The target was a PTS EIIA type-2 domain-containing protein from Bacillota.

Target sequence: MELQNLITNDTILIGLNVSNKEECLYKLVESLYKAGFVFDKKEYFDAVLSREKSGTTGIGFGFAIPHGKSKGVQKVGLAFARLDKPVDWQSLDGKPVEAVFMIAVPEESAGNEHLKILSELARKLMDDKFRNEVLSASSASQVVEILGKL

Starting minibinder sequence: SSPLAKRRARRDGRRRQRDFRRTFAAAKRVALIDYELDGGITEATYQEFVRGVEDFAERFFRKIDAEVAAV

Structure prediction before any mutation:
Amino acid sequence: MELQNLITNDTILIGLNVSNKEECLYKLVESLYKAGFVFDKKEYFDAVLSREKSGTTGIGFGFAIPHGKSKGVQKVGLAFARLDKPVDWQSLDGKPVEAVFMIAVPEESAGNEHLKILSELARKLMDDKFRNEVLSASSASQVVEILGKL
Amino acid sequence: SSPLAKRRARRDGRRRQRDFRRTFAAAKRVALIDYELDGGITEATYQEFVRGVEDFAERFFRKIDAEVAAV
């Protein structure tokens, strides 16, 4: 799985200023829509919200991995946001979230595809070097490069 | 190294392991919820995810133990 092929500069939001989880999710959905990964914002946003209600995607260390499988998604896409101020995500480790990777998956995709993406992201997020690099990146191009390392 | 440095290293190692256990559990819980909600996810893929997390956690804990022992 090559994560750098799922994300573009247009879906990387460095220094995002939001007040809560739902606002953050909407901004990321909007970026995926503008970049052509999502063609129905409401359909996809509703899927992401529904998934969050089933259980937090706050994975720990200040990261969240919100995601949704939706017929409003054109193709598999990845978005990233680094937040100016941490936001509560009801994470199991009790820490607020400061960076977010959003995974968009078309409804017709094989049911396994998003778990493969999730697995790759989770492994990278367990790596201190990877986390420090994405938290300190100064440009969208650097984030793409960091995702392509390894 | 001093006995004080060794004691600090063991305490810090235990704290790091507790923190990472919560994160590993969170990752597995995210995948469990997805598996329960999405009938298209096969048991084989779900189990591969769980095993991958557990294998990574094992290596991570051994790394912490080795770092503590080297102090």
């Amino acid at each position: 799985m090559e994560l750098q092929n799922l994300i573009t500069n247009d879906t990387i939001l460095i220094g995002l200023n939001v007040s809560n989880k739902e606002e953050c999710l909407y901004k990321l959905v909007e970026s995926l829509y503008k970049a052509g990964f999502v063609f129905d914002k409401k359909e996809y946003f509703d899927a992401v919200l529904s998934r969050e209600k089933s259980g937090t995607t706050g994975i720990g260390f200040g990261f969240a991995i919100p995601h949704g499988k939706s017929k409003g998604v054109q193709k598999v896409g990845l978005a990233f946001a680094r937040l100016d101020k941490p936001v509560d995500w009801q994470s199991l480790d009790g820490k607020p979230v400061e960076a977010v990777f959003m995974i968009a998956v078309p409804e017709e995709s094989a049911g396994n595809e998003h778990l493969k993406i999730l697995s790759e992201l989770a492994r990278k997020l367990m790596d201190d070097k990877f986390r420090n690099e994405v938290l300190s990146a100064s440009s969208a191009s650097q984030v793409v490069e960091i995702l392509g390392k390894l | 190294s001093s006995p004080l440095a060794k004691r600090r290293a063991r305490r810090d190692g235990r704290r790091r392991q507790r923190d990472f256990r919560r994160t590993f559990a969170a990752a597995k819980r995210v995948a469990l919820i997805d598996y329960e909600l999405d009938g298209g996810i096969t048991e084989a893929t779900y189990q591969e995810f769980v095993r991958g997390v557990e294998d990574f956690a094992e290596r991570f804990f051994r790394k912490i133990d080795a770092e503590v022992a080297a102090v």

Binding was never measured, and every structure and outcome here is a computed prediction.

## Round 1: Y46R

Y46R, in the binder's second helix, ranked worse than the starting sequence, which remained the working design. The tyrosine had only grazed target L115, and the arginine found no lasting partner. Binder R16 and R22 gained contacts, but A26, I41 and T45 lost theirs with target L92, H114 and L115, respectively. The ring may have mattered more for positioning its neighbours than for touching the target itself.

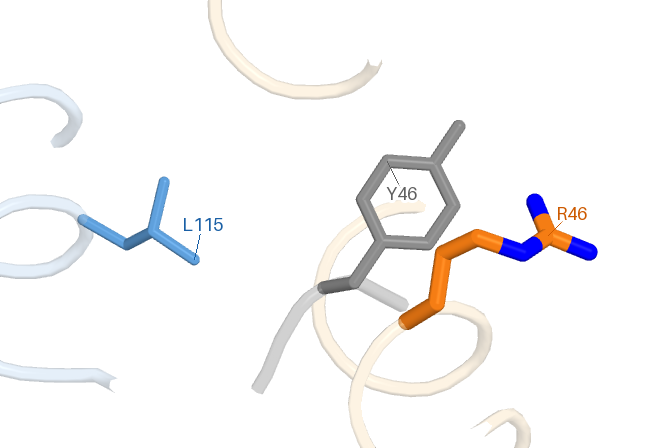
Y46R beside target L115, with the old side chain in gray, the new one in orange and the target in blue. Dashes in these pictures mark polar contacts in a single prediction; the text goes by what most predictions agree on, which may be fewer bonds.

## Round 2: T45D

With T45D, also in the second helix, the design was predicted to bind better, and the mutation was carried forward. Threonine had hydrogen-bonded to target N112 and rested against both N112 and L115. Aspartate kept the interactions with N112 and gave up L115. A carboxylate may be a better hydrogen-bond acceptor for the asparagine amide, though no new contact accounted for the gain.

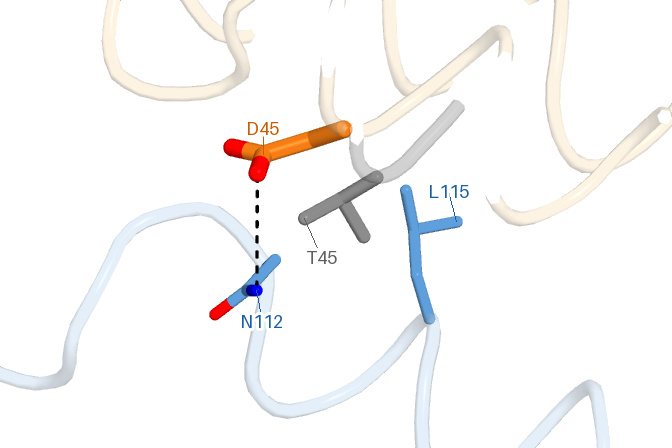
T45D with target N112 and L115.

## Round 3: F56E+F60Q

The second-helix pair F56E+F60Q ranked better and joined the working design. E56 lay against target R123 and M126 as the phenylalanine had, while Q60 settled onto M126, which F60 had hardly reached. Binder V53 and A57 also met that methionine, F24 left it, and V30 picked up target T57.

Long polar side chains can cover a methionine with their methylene groups while leaving their tips in water, which may suit a patch bordered by charged residues. Neither mutation was tried alone, so the credit belonged to the pair.

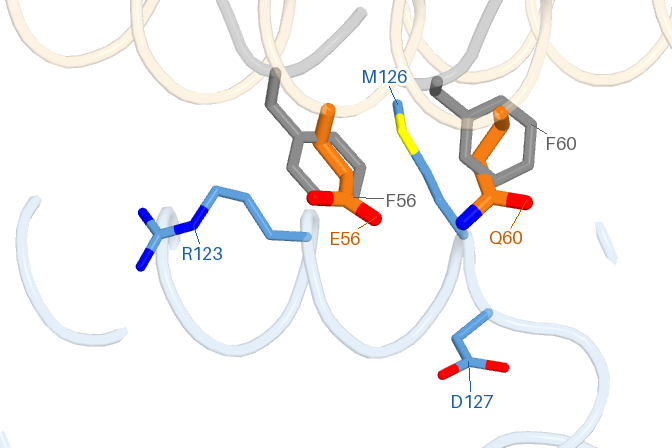
F56E+F60Q with target R123, M126 and D127.

## Round 4: F20L

F20L, in the first helix, was predicted to bind better and was kept. Leucine touched the same target residues as phenylalanine, F61 and M126. Elsewhere, binder Q60 gained a contact with target D127, and binder V53 lost its contact with M126. The smaller hydrophobic side chain may have fitted more easily against the target's ring and methionine, but the unchanged partners left the reason uncertain.

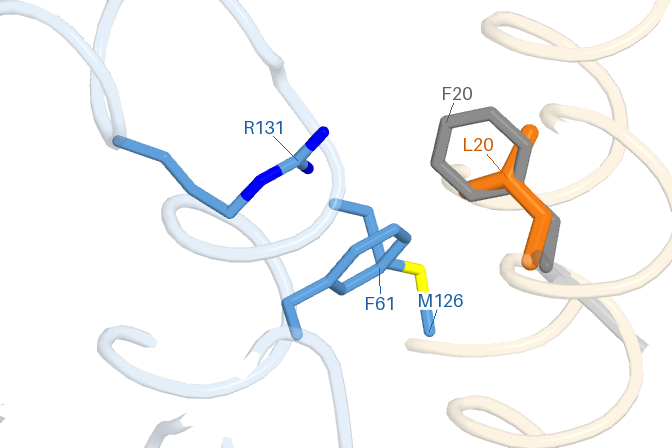
F20L with target F61, M126 and R131.

## Round 5: R16T+T23M

Combining R16T+T23M in the first helix left the ranking about where it was, and neither mutation was retained. R16 had formed a salt bridge with target D128, whereas T16 merely brushed target F61. M23 lost the threonine's hydrogen bond to the backbone of target I59, kept its contacts with I59, F61 and M126, and reached L125. Extra nonpolar contact may have offset the lost polar bonds, or both mutations may have mattered little.

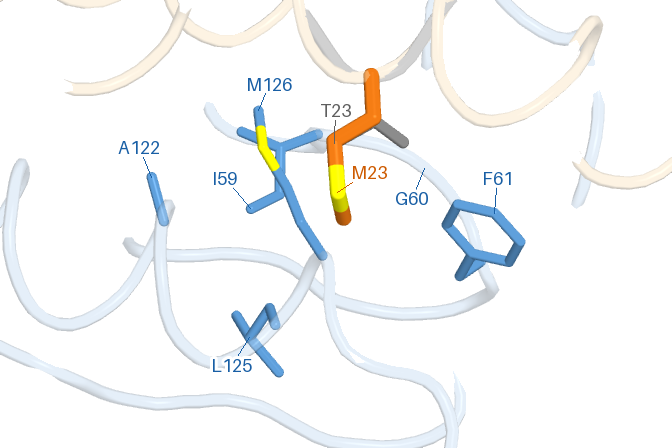
T23M with target I59, G60, F61, A122, L125 and M126.

## Round 6: I33M+D38E

I33M+D38E ranked about level with the working design, which stayed unchanged. In the first helix, methionine lay along target R51 and S54 just as isoleucine had. In the loop between the helices, the longer glutamate lost the salt bridge to target K69 and only skimmed K69, G111 and H114. Binder I41 also parted from target G111. The salt bridge therefore seemed dispensable, at least alongside M33.

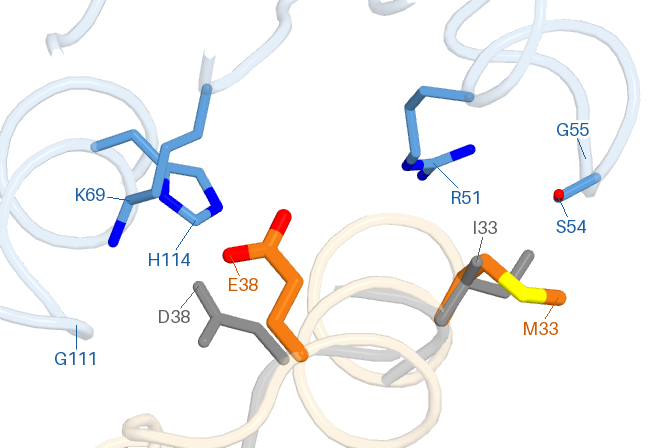
I33M+D38E with target R51, S54, G55, K69, G111 and H114.

## Round 7: E56Q

Predicted binding was about the same with E56Q, so the glutamate stayed. Glutamine preserved the contacts with target R123 and M126 and added a hydrogen bond to the R123 backbone, while binder A57 lost touch with M126. Since a neutral side chain of similar size did as well, a negative charge appeared unnecessary here despite the neighbouring arginine.

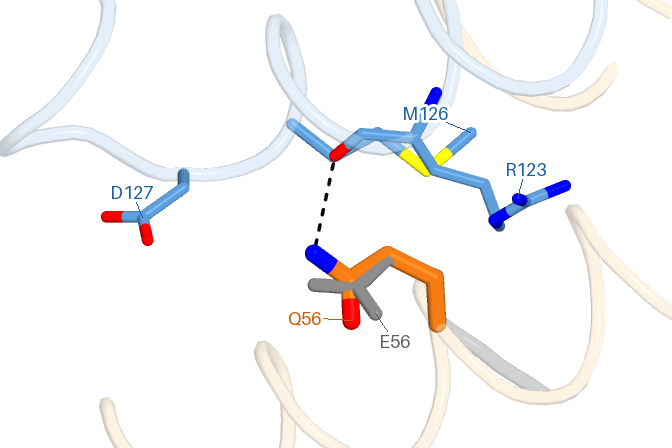
E56Q with target R123, M126 and D127.

## Round 8: F24V

F24V, in the first helix, made no clear difference to the ranking and was set aside. F24 was by then back in contact with target M126, and valine reached it too. Binder T23 and A57 lost that methionine as V53 gained it, and binder L20 slipped off target F61. Contacts around this patch could apparently rearrange without needing a ring at position 24.

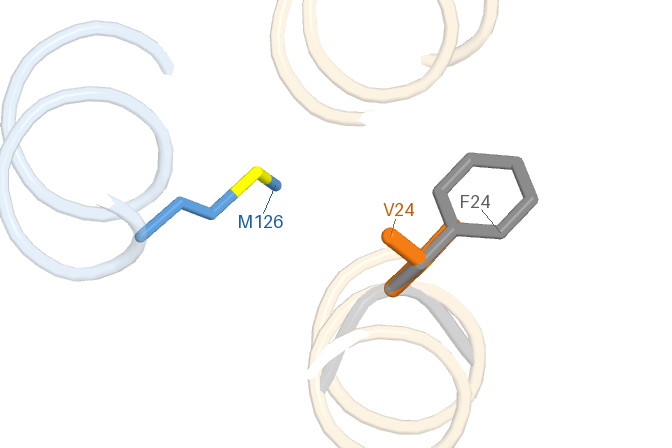
F24V with target M126.

## Round 9: A26Y

The first-helix variant A26Y was predicted to bind about as well as the working design and was not adopted. Alanine had touched only target I59, whereas tyrosine also spread over G60, L92 and D93. Binder L20 lost its contact with target F61. Covering more of these target loops brought no net benefit, perhaps because accommodating the ring disturbed the fit nearby.

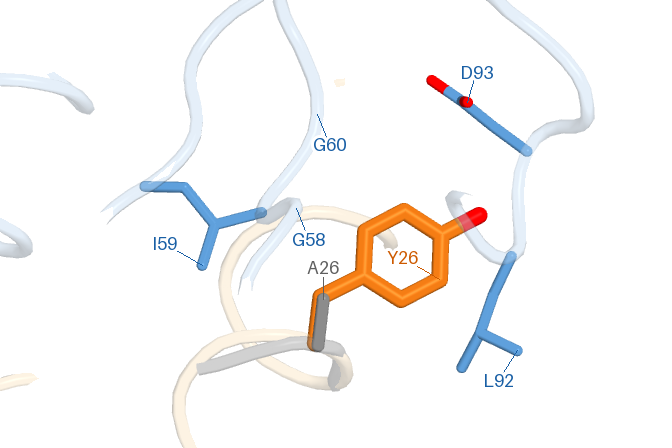
A26Y with target G58, I59, G60, L92 and D93.

## Round 10: G52D

After G52D, in the second helix, the design ranked much the same, and glycine was retained. Glycine had made only glancing contact with target R123, and aspartate stayed at the fringe of S119 and R123. Binder V53 gained a contact with target M126. The new acid formed no salt bridge with the arginine, which may explain its lack of effect.

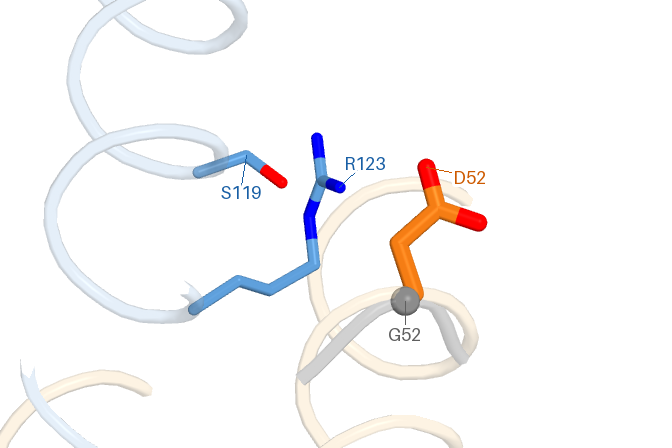
G52D with target S119 and R123.

## Round 11: E56W

E56W was predicted to bind worse and was dropped. Tryptophan still lay against target R123 and M126 and added a hydrogen bond to the R123 backbone, while binder I41 and V53 gained target L115 and M126, respectively. However, binder L20 lost target F61, V30 lost target T57, and D45 lost its hydrogen bond to target N112.

Glutamine had removed the same charge and made the same kind of backbone bond without a penalty, so bulk was the likelier cause. The large ring may have shifted the binder enough to loosen distant contacts.

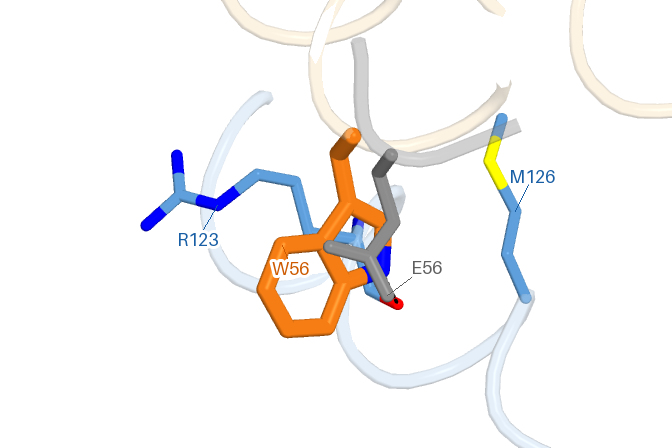
E56W with target R123 and M126.

## Round 12: T23H

T23H ranked on a par with the working design, which kept its threonine. Histidine preserved the hydrogen bond to the backbone of target I59 and the contacts with I59, F61 and M126. It also bonded to the backbone of target A122 and touched A122 and L125. Against that, binder R22 came close to the like-charged target K95, and binder Q60 lost target D127. These gains and costs may have cancelled.

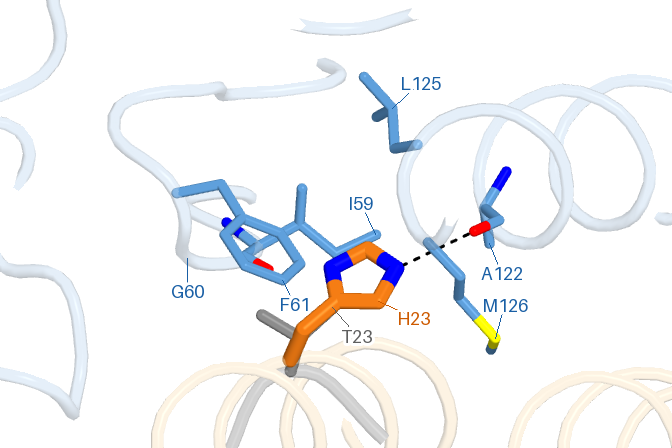
T23H with target I59, G60, F61, A122, L125 and M126.

## Round 13: K63A

K63A, late in the second helix, left predicted binding essentially unchanged and was not carried forward. Lysine had formed a salt bridge with target D127, and alanine made no consistent contact. Ion pairs at the edge of an interface often contribute little because water competes for both charges, and that may have been the case here.

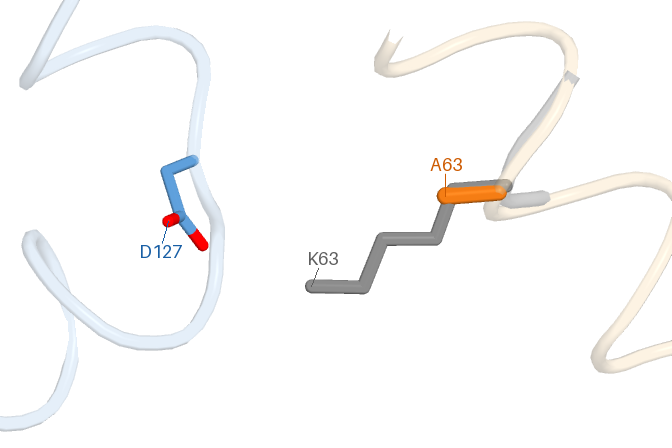
K63A with target D127.

## Round 14: D34L

With D34L, in the first helix, the design ranked far worse, and the aspartate stayed. D34 had formed a salt bridge with target R51 and nestled against target H67 and H114, hydrogen-bonding to both. The leucine variant could not be placed reliably on the target, so its contacts could not be read.

Leucine has a similar branched shape but no charge, and its side chain cannot form hydrogen bonds. The size of the drop suggested that this polar network anchored the whole binder.

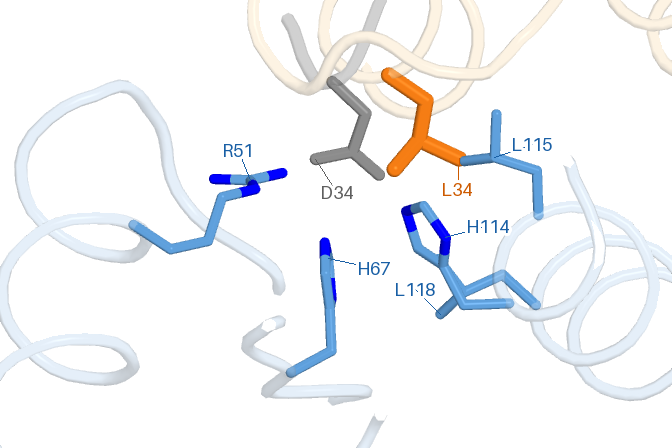
D34L with target R51, H67, H114, L115 and L118.

## Round 15: F24V+I33T

F24V+I33T was predicted to bind about as well as the working design, and the pair was not kept. Valine still touched target M126, and threonine took over the isoleucine's contacts with target R51 and S54. As with F24V alone, binder T23 and A57 lost M126 while V53 gained it. Shrinking both first-helix side chains was tolerated, possibly because each still reached its partners.

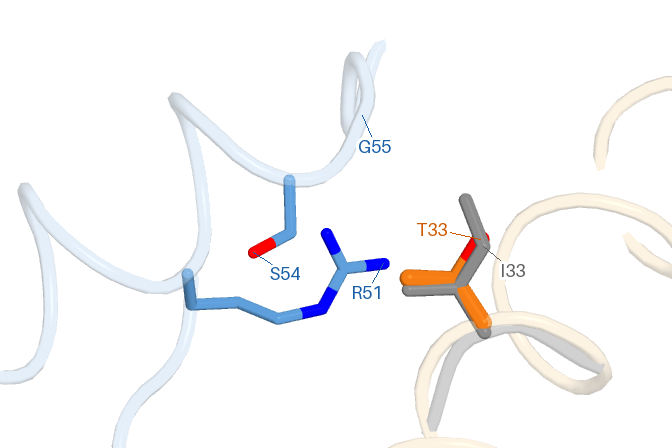
I33T with target R51, S54 and G55.

## Round 16: I33T

On its own, I33T ranked about the same, and isoleucine remained in the working design. Threonine sat against target R51 and S54 as isoleucine had, with no changes elsewhere. Together with the earlier methionine variant, this suggested that position 33 had loose requirements for size and polarity, as might be expected beside two polar target residues.

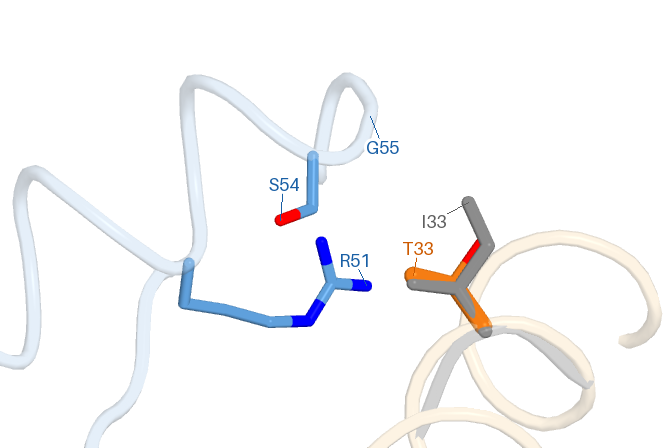
I33T beside target R51, S54 and G55.

## Round 17: V71Q

The ranking hardly moved with V71Q, and the working design stood. Neither valine nor glutamine at the binder's C-terminus held any persistent contact with the target, so the position probably lay too far from the interface to matter.

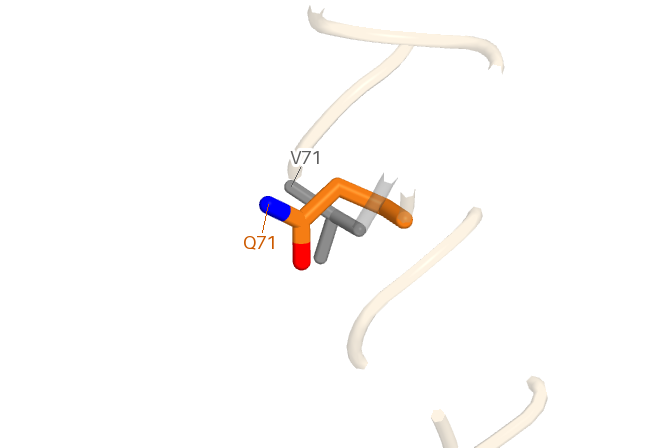
V71Q, with no target residue near enough to be drawn.

## The final design

The best design overall was the working design reached in round 4, carrying F20L+T45D+F56E+F60Q. It ranked far better than the starting sequence, and its interface was predicted with confidence.

Final sequence: SSPLAKRRARRDGRRRQRDLRRTFAAAKRVALIDYELDGGITEADYQEFVRGVEDEAERQFRKIDAEVAAV

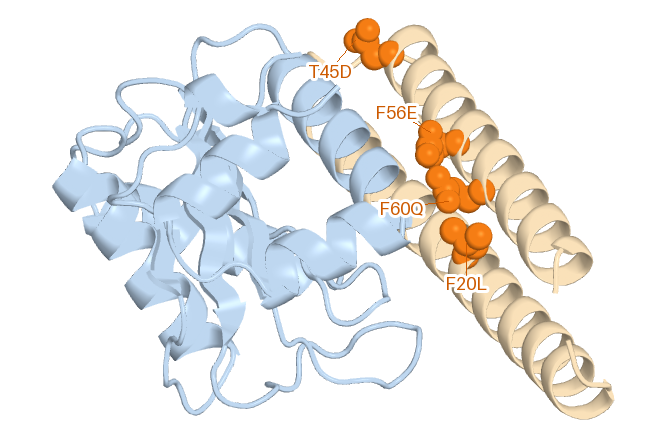
The whole final complex, with the target in pale blue, the binder in pale orange and the side chains that differ from the start as orange spheres.

## What this target wants from a binder

Above all, the predictions favored keeping aspartate at binder position 34, where it engaged target R51, H67 and H114. Leucine, the only replacement tried, caused the largest loss in the series. Nearby, binder V30 touched target T57 and L118 and made a backbone hydrogen bond to R51, while binder F49 covered target L115, L118 and S119. Neither was mutated, so the case for hydrophobic side chains there rested on modelled contacts alone.

Around target F61 and M126, the predictions favored moderate size. Leucine ranked better than phenylalanine at binder position 20, and glutamate and glutamine at 56 and 60 together ranked better than two phenylalanines, with glutamine serving about equally at 56. Opposite target N112, aspartate was preferred to threonine at binder position 45, and tyrosine was preferred to arginine next door at 46.

Binder positions 23, 24, 26, 33, 52, 63 and 71 tolerated the substitutions tried, as did 16 and 38 within paired mutations. The salt bridges to target K69, D127 and D128 could each be lost in variants that ranked about the same, and the extra contacts from larger side chains at binder positions 23 and 26 brought no predicted gain. The changes to avoid, according to the predictions, were a nonpolar residue in place of the binder's D34, a bulky aromatic at position 56 and arginine in place of Y46.